# Reshaping a minibinder against a MerR family regulator

The surface our binder covers is mostly helical. It runs from a patch with charged side chains, across a hydrophobic stretch between helices, to a proline-bearing loop and the helix just beyond. It belongs to a MerR family transcriptional regulator from the Terrabacteria group, and the sequence may represent just one domain.

Here is the target: MRIGELSERTGASVRALRYYEEQGLLRPSRTPSGQRVYTADAVARVGLLRRLYAAGLSSQVIARVMPCVDTPSTSVTGRTLEVMHGEHDRLSEQIEQLLATRDQLTLLIEAASTHHAAELAASAA

And here is the starting binder, 90 residues long: SDEEFEDFKRRGLRFLREFLRYLKRQRRDPRVSKKNKKLIEKTIREVEEAIRETEASENSDKNYENIGFAVFIGRLARGKIDKKVKKDKQ

Modelled complex:
């Protein structure tokens, strides 16, 4: 299939697909005329890439993960698991920080709402 | 096409079935610890479920993605178990 069909079938933009190629994460075959062609396997690979990006992984991290698909071995897969655990820990830390920020904002909203209600009551009096 | 999907599905099933056979061999191996045999039993159930889901899948872009993901997860699980059983046999 051509890049436009792959884009339609996966929901990834043509720009995203070319970016994946630039990052070495997606490799098209070439026709004799030099045009990019993809096998149906590319639907699965783009789907996997989109899942990894949606999990918050960077292109650099994904490049370290993808060898377990391309050239599987015990050592490659072990390194992939270490990378993914590290990213899980990093995301967990970010979630904790965002929850603390949300909780702080909740307290500010409550204080502002109480002050606003008191101002309205004083004005009515 | 349907033919392309069936070829992709067949290749995914080949990996999953080979992994299932590997797991069953490790389950029978007396050198593998009781703890790791418990992990292997759980993994066998998960791989059998993935095989059933893949066998039932029809041609769709979602099923290309689901099969690809199942194979990806399966390769990670195999690497994890390989490491653990090699350590048991040292």
């Amino acid at each position: 299939m051509r890049i436009g069909e792959l884009s339609e079938r996966t929901g990834a933009s043509v720009r995203a697909l070319r970016y994946y190629e630039e990052q070495g994460l997606l490799r098209p075959s070439r026709t004799p005329s030099g045009q990019r062609v993809y096998t149906a396997d590319a639907v699965a690979r783009v789907g996997l890439l989109r899942r990894l990006y949606a999990a918050g992984l960077s292109s650099q991290v994904i490049a370290r993960v993808m060898p377990c698909v391309d050239t599987p071995s015990t050592s490659v897969t072990g390194r992939t698991l270490e990378v993914m655990h590290g990213e899980h820990d990093r995301l967990s830390e970010q979630i904790e920080q965002l929850l603390a920020t949300r909780d702080q904002l909740t307290l500010l909203i409550e204080a502002a709402s109480t002050h606003h209600a008191a101002e309205l009551a004083a004005s009515a009096a | 096409s349907d033919e392309e999907f069936e070829d992709f599905k067949r290749r995914g099933l080949r990996f999953l079935r080979e992994f299932l056979r590997y797991l069953k061999r490790q389950r029978r191996d007396p050198r593998v610890s009781k703890k790791n045999k418990k992990l292997i039993e759980k993994t066998i159930r998960e791989v059998e479920e993935a095989i059933r889901e893949t066998e039932a899948s029809e041609n769709s872009d979602k099923n290309y993605e689901n099969i690809g993901f199942a194979v990806f997860i399966g390769r990670l699980a195999r690497g994890k178990i390989d490491k653990k059983v090699k350590k048991d046999k040292q």

Nothing here is measured: the structures are computed, and the effect of each change is inferred from how favorably the modelled interface is rated.

The binder meets the target with two helices. From helix 1, E4 rests on target A40, F8 lies against target D41 and A44, and R11 forms a salt bridge with that same D41. Along helix 3, D61 pairs with target R9, Y64 covers target A40 and V43, and E65 lies over target G47. Binder N66 and F69 meet target R51, F72 and L76 occupy the hydrophobic stretch, R75 rests on target P72, and D82 hydrogen-bonds to target T74.

Every substitution is in the binder. Each step is compared with the best design so far, which we call the reference.

## Step 1: R11K and D61E

Together, R11K and D61E are expected to reduce affinity sharply. In the reference, R11 bridges to target D41, while D61 bridges to target R9 and packs against V43. The variant cannot be placed reliably, so we have no new contacts to read. Both charges are preserved, which suggests that side-chain reach and shape matter at one or both sites.

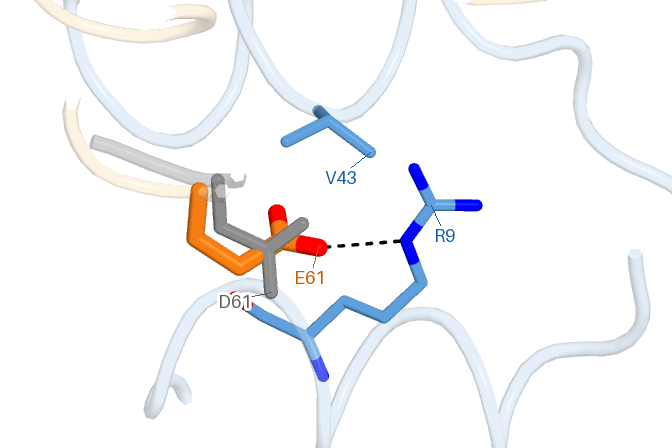
D61E beside target R9 and V43, with the old side chain gray, the new one orange and the target's residues blue. In every panel, a dashed line is a polar contact in that particular model; a bond that most other predictions lack is treated as absent in the text.

## Step 2: D61Y and Y64I

With D61Y and Y64I, we expect a large reduction in affinity. Tyrosine removes the charge facing target R9, and isoleucine replaces the broad ring covering target A40 and V43. No dependable arrangement emerges, and either change could be responsible.

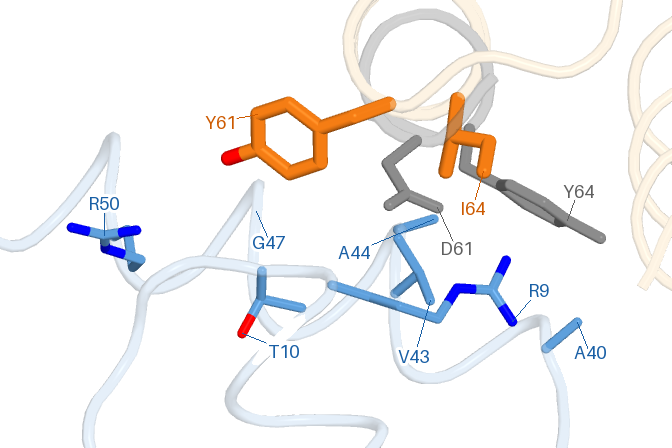
D61Y and Y64I, laid onto the earlier design's pose, near target R9, A40 and V43.

## Step 3: D61Q and L76S

The pair D61Q and L76S is expected to reduce affinity greatly. Glutamine cannot form a salt bridge with target R9, and serine is a small, polar substitute for the leucine nestled against target T80, L81 and M84. Both losses are plausible causes, though the variant's position is too uncertain to tell.

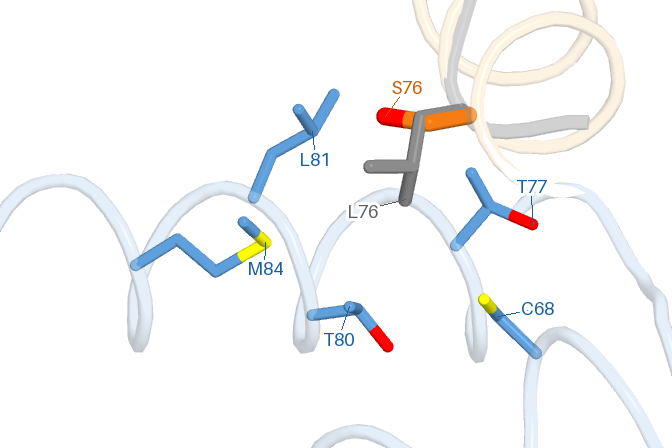
L76S, laid onto the earlier design's pose, near target T80, L81 and M84.

## Step 4: R11K and K86S

Combining R11K with K86S should reduce predicted affinity by a wide margin. The salt bridge to target D41 disappears, and K11 finds no lasting partner. Position 86 stays out of steady contact both before and after. Suspicion therefore falls on R11K, although it is not tested alone: lysine is shorter and lacks the flat guanidinium group that can grip both oxygens of a carboxylate.

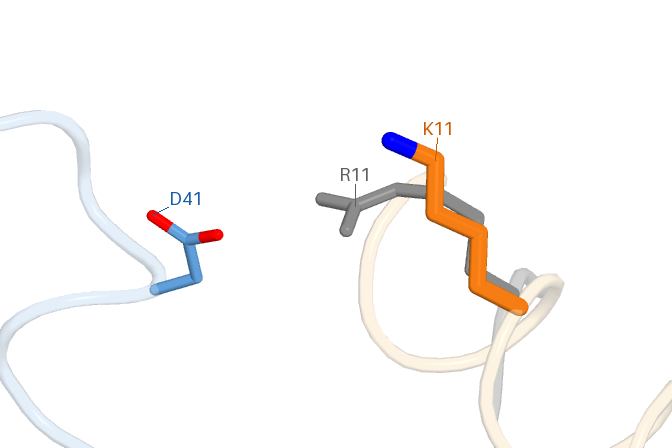
R11K beside target D41.

## Step 5: Q26E and K80A

Q26E and K80A together are expected to enhance affinity. Position 26, in helix 1, has no persistent contact with the target in either form, and position 80 only grazes target L81, whether lysine or alanine. The contacts do not explain the gain. Both substitutions make the binder less positive and might favor its helical shape, but that is conjecture. We carry both into the new reference, where L76 also packs against target C68.

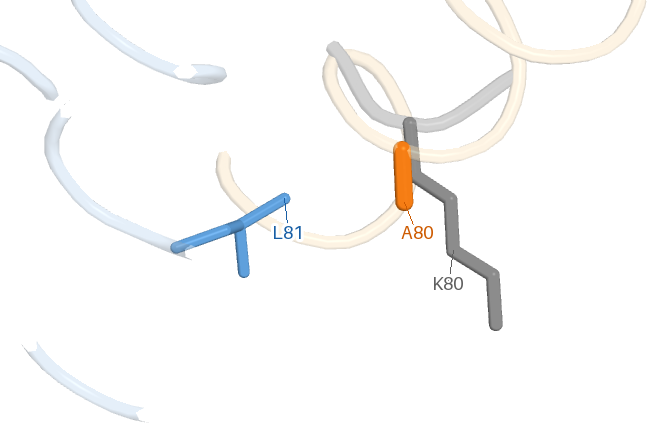
K80A beside target L81.

## Step 6: F72M and R75Q

A steep reduction in affinity is expected from F72M with R75Q. In the reference, F72 sits among target L48, L52, V65, C68 and V69, while R75 brushes C68, V69, P72 and T77. The variant has no trustworthy placement. Flexible methionine may fill that hydrophobic pocket less well than a rigid ring, though glutamine's loss of length and charge could also count.

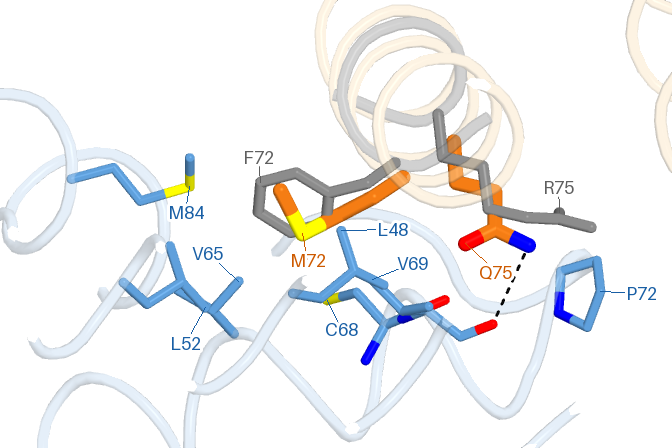
F72M and R75Q among target L48, L52, V65, C68, V69 and P72.

## Step 7: D61N and R75K

For D61N with R75K, the expectation is reduced affinity. N61 still packs against target R9 and hydrogen-bonds to it, backbone included, but the salt bridge and the packing on target V43 are gone. K75 trades arginine's light contacts for packing on target P72 and a hydrogen bond to the backbone of V69. These close chemical relatives keep the binder engaged, yet their new bonds apparently fail to repay what is lost.

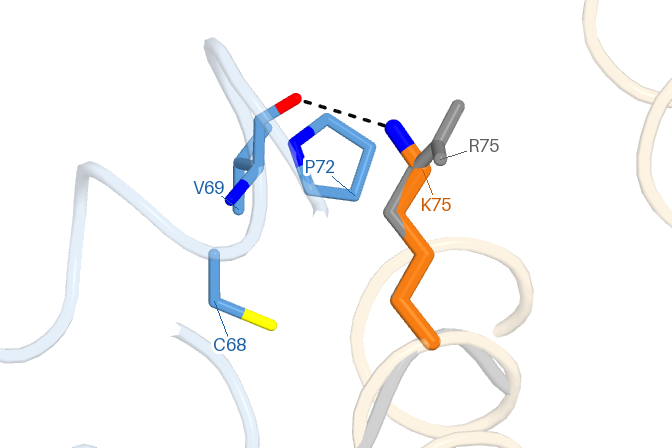
R75K beside target C68, V69 and P72.

## Step 8: F8I and N66Q

F8I and N66Q are expected to reduce affinity substantially. F8 lays its ring against target D41 and A44, and N66 hydrogen-bonds to target R51. Isoleucine offers less flat surface, and glutamine's extra carbon may move the amide out of position. With the variant's placement unresolved, both explanations remain guesses.

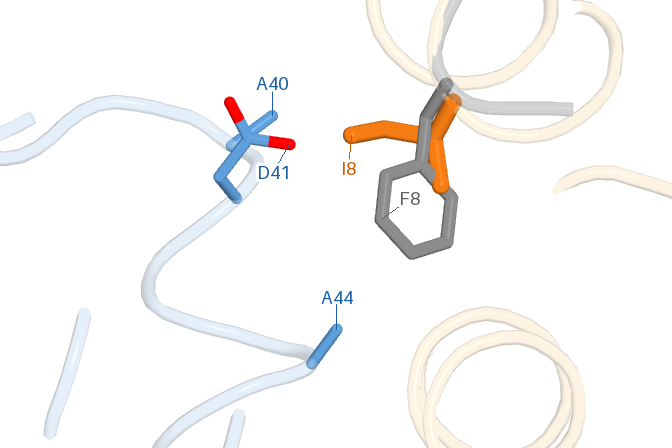
F8I near target A40, D41 and A44.

## Step 9: E65R and R75P

When we introduce E65R and R75P, affinity is expected to be much reduced. E65 packs over target G47, close to R51, so an arginine here could meet a like charge. Proline removes the light contacts of R75 around target P72 and tends to disrupt a helix. The model offers no firm complex in which to separate these effects.

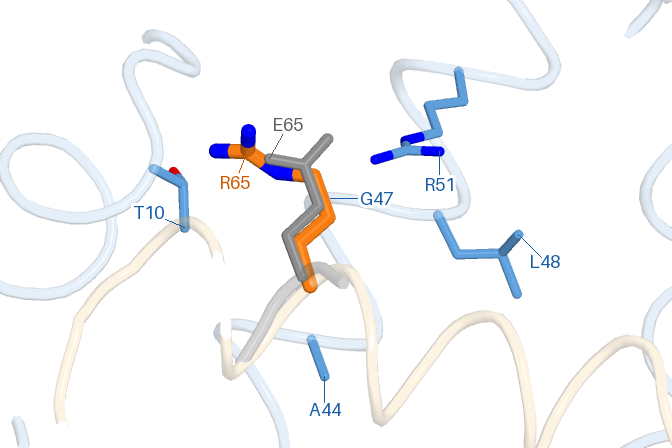
E65R, laid onto the earlier design's pose, near target G47, L48 and R51.

## Step 10: D61N and L76R

Pairing D61N with L76R brings a large expected reduction in affinity, and the binder no longer settles convincingly. Besides giving up the salt bridge to target R9, it puts a long, charged side chain where leucine fits against target C68, T80, L81 and M84. D61N costs less in the company of R75K, which hints that arginine is poorly suited to this largely nonpolar site.

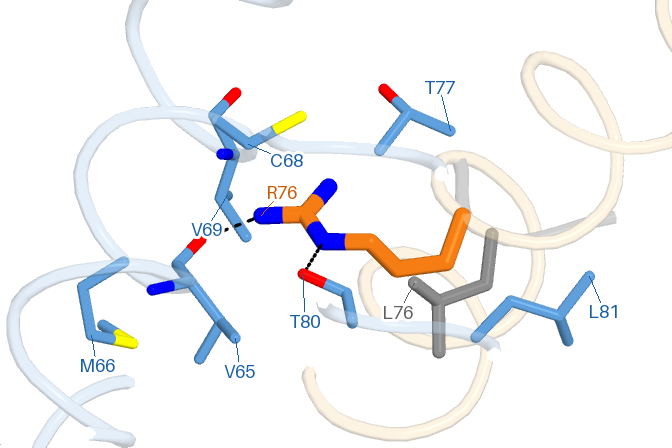
L76R among target C68, T77, T80 and L81.

## Step 11: D61S and R75L

D61S with R75L is expected to reduce affinity markedly. Serine is short and neutral, so it cannot replace the ion pair with target R9. Leucine might seem a match for target V69 and P72, but it lacks arginine's reach and charge. No reliable complex is predicted, leaving the blame undivided.

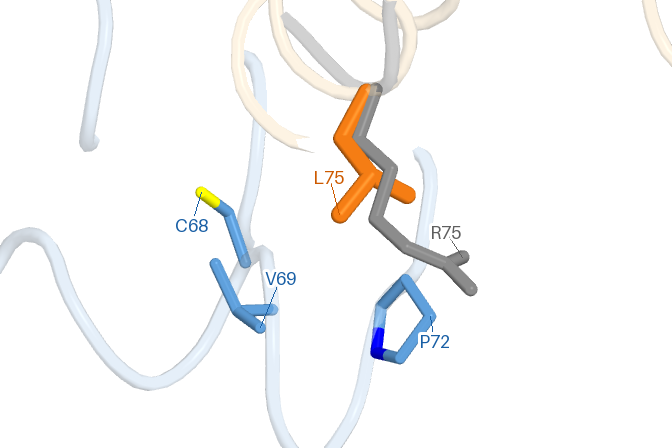
R75L, laid onto the earlier design's pose, near target C68, V69 and P72.

## Step 12: E65Y and R75S

We expect E65Y and R75S to reduce affinity considerably. A tyrosine ring may be awkward where E65 lies over target G47, and serine is probably too short to reach target P72 as R75 does. We cannot check either idea, because the variant's position is uncertain.

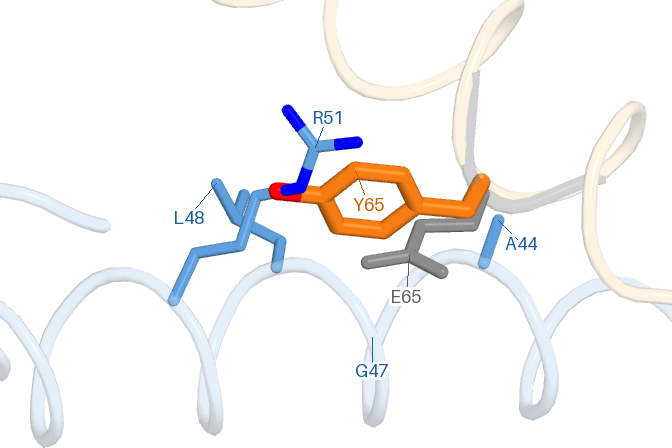
E65Y, laid onto the earlier design's pose, near target A44, G47, L48 and R51.

## Step 13: F8L and L76I

F8L and L76I are expected to reduce affinity heavily. L8 merely skims target D41 and A44, where phenylalanine packs against them. I76 keeps target T80 and M84 but no longer packs on C68 or L81. Both replacements are hydrophobic, so the lesson seems to be shape: leucine lacks the ring's breadth, and isoleucine branches closer to the backbone than leucine does.

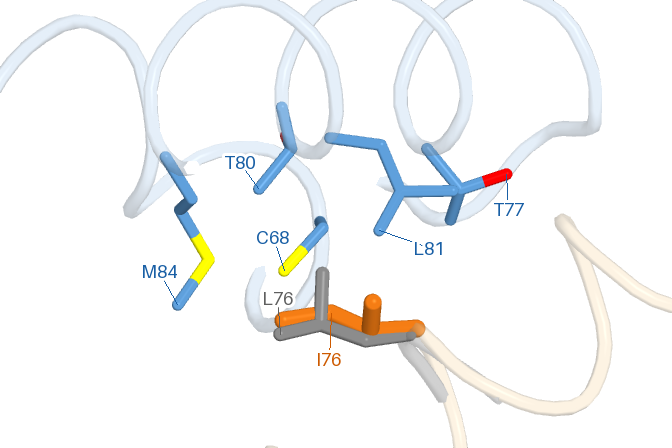
L76I among target C68, T80, L81 and M84.

## Step 14: R75V and L76S

From R75V and L76S we expect a major reduction in affinity. V75 packs on target C68, but S76 gives up leucine's snug fit and only brushes target L81 and M84. Binder F72 loses its packing on C68 as well. Shrinking these neighbors probably leaves the hydrophobic stretch underfilled.

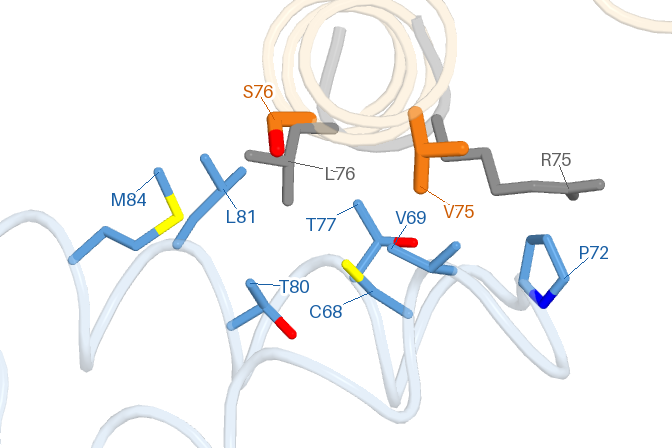
R75V and L76S near target C68, P72, L81 and M84.

## Step 15: L76H and G79P

Affinity is expected to be strongly reduced by L76H with G79P. H76 packs on target V65 and M84 and hydrogen-bonds to the V65 backbone, but drops leucine's packing on C68, T80 and L81. P79 loses glycine's faint contact with target T77 and L81, and binder F72 slips off C68. The polar ring may fit poorly, the proline may distort helix 3, or both.

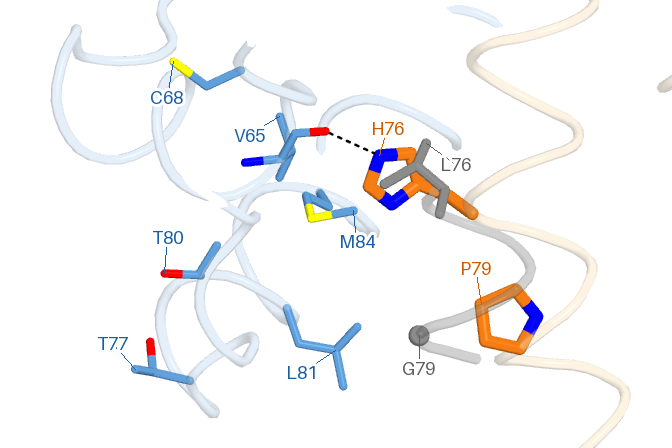
L76H and G79P near target V65, C68, T80, L81 and M84.

## Step 16: D61F and A80M

The substitutions D61F and A80M are expected to reduce affinity severely. F61 packs on target T10, V43 and G47 instead of pairing with R9. Binder E4 takes over a salt bridge to R9, while F8 loses its packing on target D41. M80, like alanine, just grazes target L81. The ring may be shifting this end of the interface, and the replacement bridge does not appear to compensate.

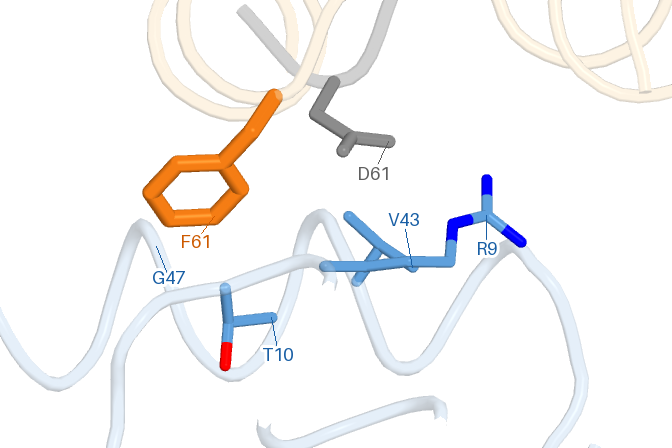
D61F among target R9, T10, V43 and G47.

## Step 17: L16F and R78H

With L16F and R78H, affinity is expected to be enhanced. Position 16 makes no steady contact with the target before or after, while H78 gains a light touch on target T74 that arginine lacks. Elsewhere, binder R75 now packs on target C68 and D82 on target T74, although Y64 loses packing on target A44. The pair may help seat helix 3 against the loop region, but neither can be credited alone. Both are carried forward.

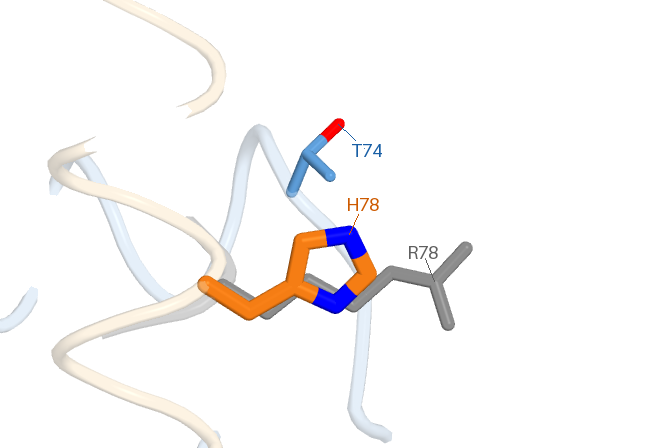
R78H beside target T74.

## The resulting design

The best design overall carries L16F, Q26E, R78H and K80A. Its interface is predicted with confidence, and its affinity is expected to be greatly enhanced over the start.

Its sequence is: SDEEFEDFKRRGLRFFREFLRYLKRERRDPRVSKKNKKLIEKTIREVEEAIRETEASENSDKNYENIGFAVFIGRLAHGAIDKKVKKDKQ

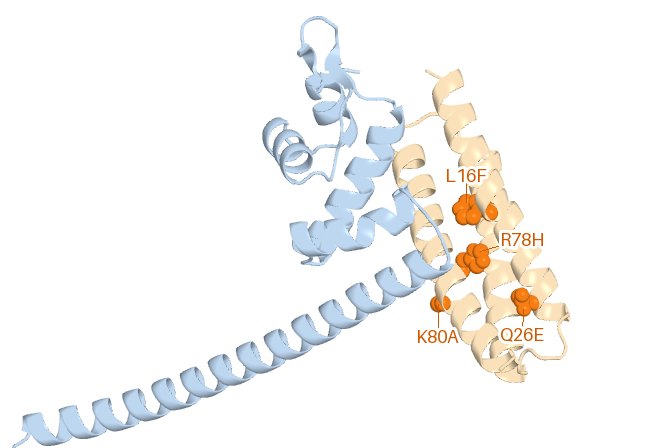
The whole final complex, with the target pale blue, the binder pale orange and the side chains that differ from the start as orange spheres.

## What this target wants

The predictions favor a hydrophobic center with well-fitted shapes: an aromatic ring at binder 72 among target L48, L52, V65, C68 and V69, and leucine at 76 against target C68, T80, L81 and M84. Beside them, they favor a long arginine at 75, lying on target C68 and P72.

At the charged patch, they favor arginine at binder 11 for target D41, aspartate at 61 for target R9, and phenylalanine at 8 over target D41 and A44. Binder Y64 and E65 cover the surface between, with E4, F69 and D82 adding contacts that no step tests.

Substitutions always come in pairs, so these preferences are inferences. They argue against neutralizing the salt bridges, putting small or polar residues in the hydrophobic center, placing proline in helix 3, or assuming that a conservative swap is harmless. The predicted gains come from keeping the main contact residues and varying positions at the rim or away from the target.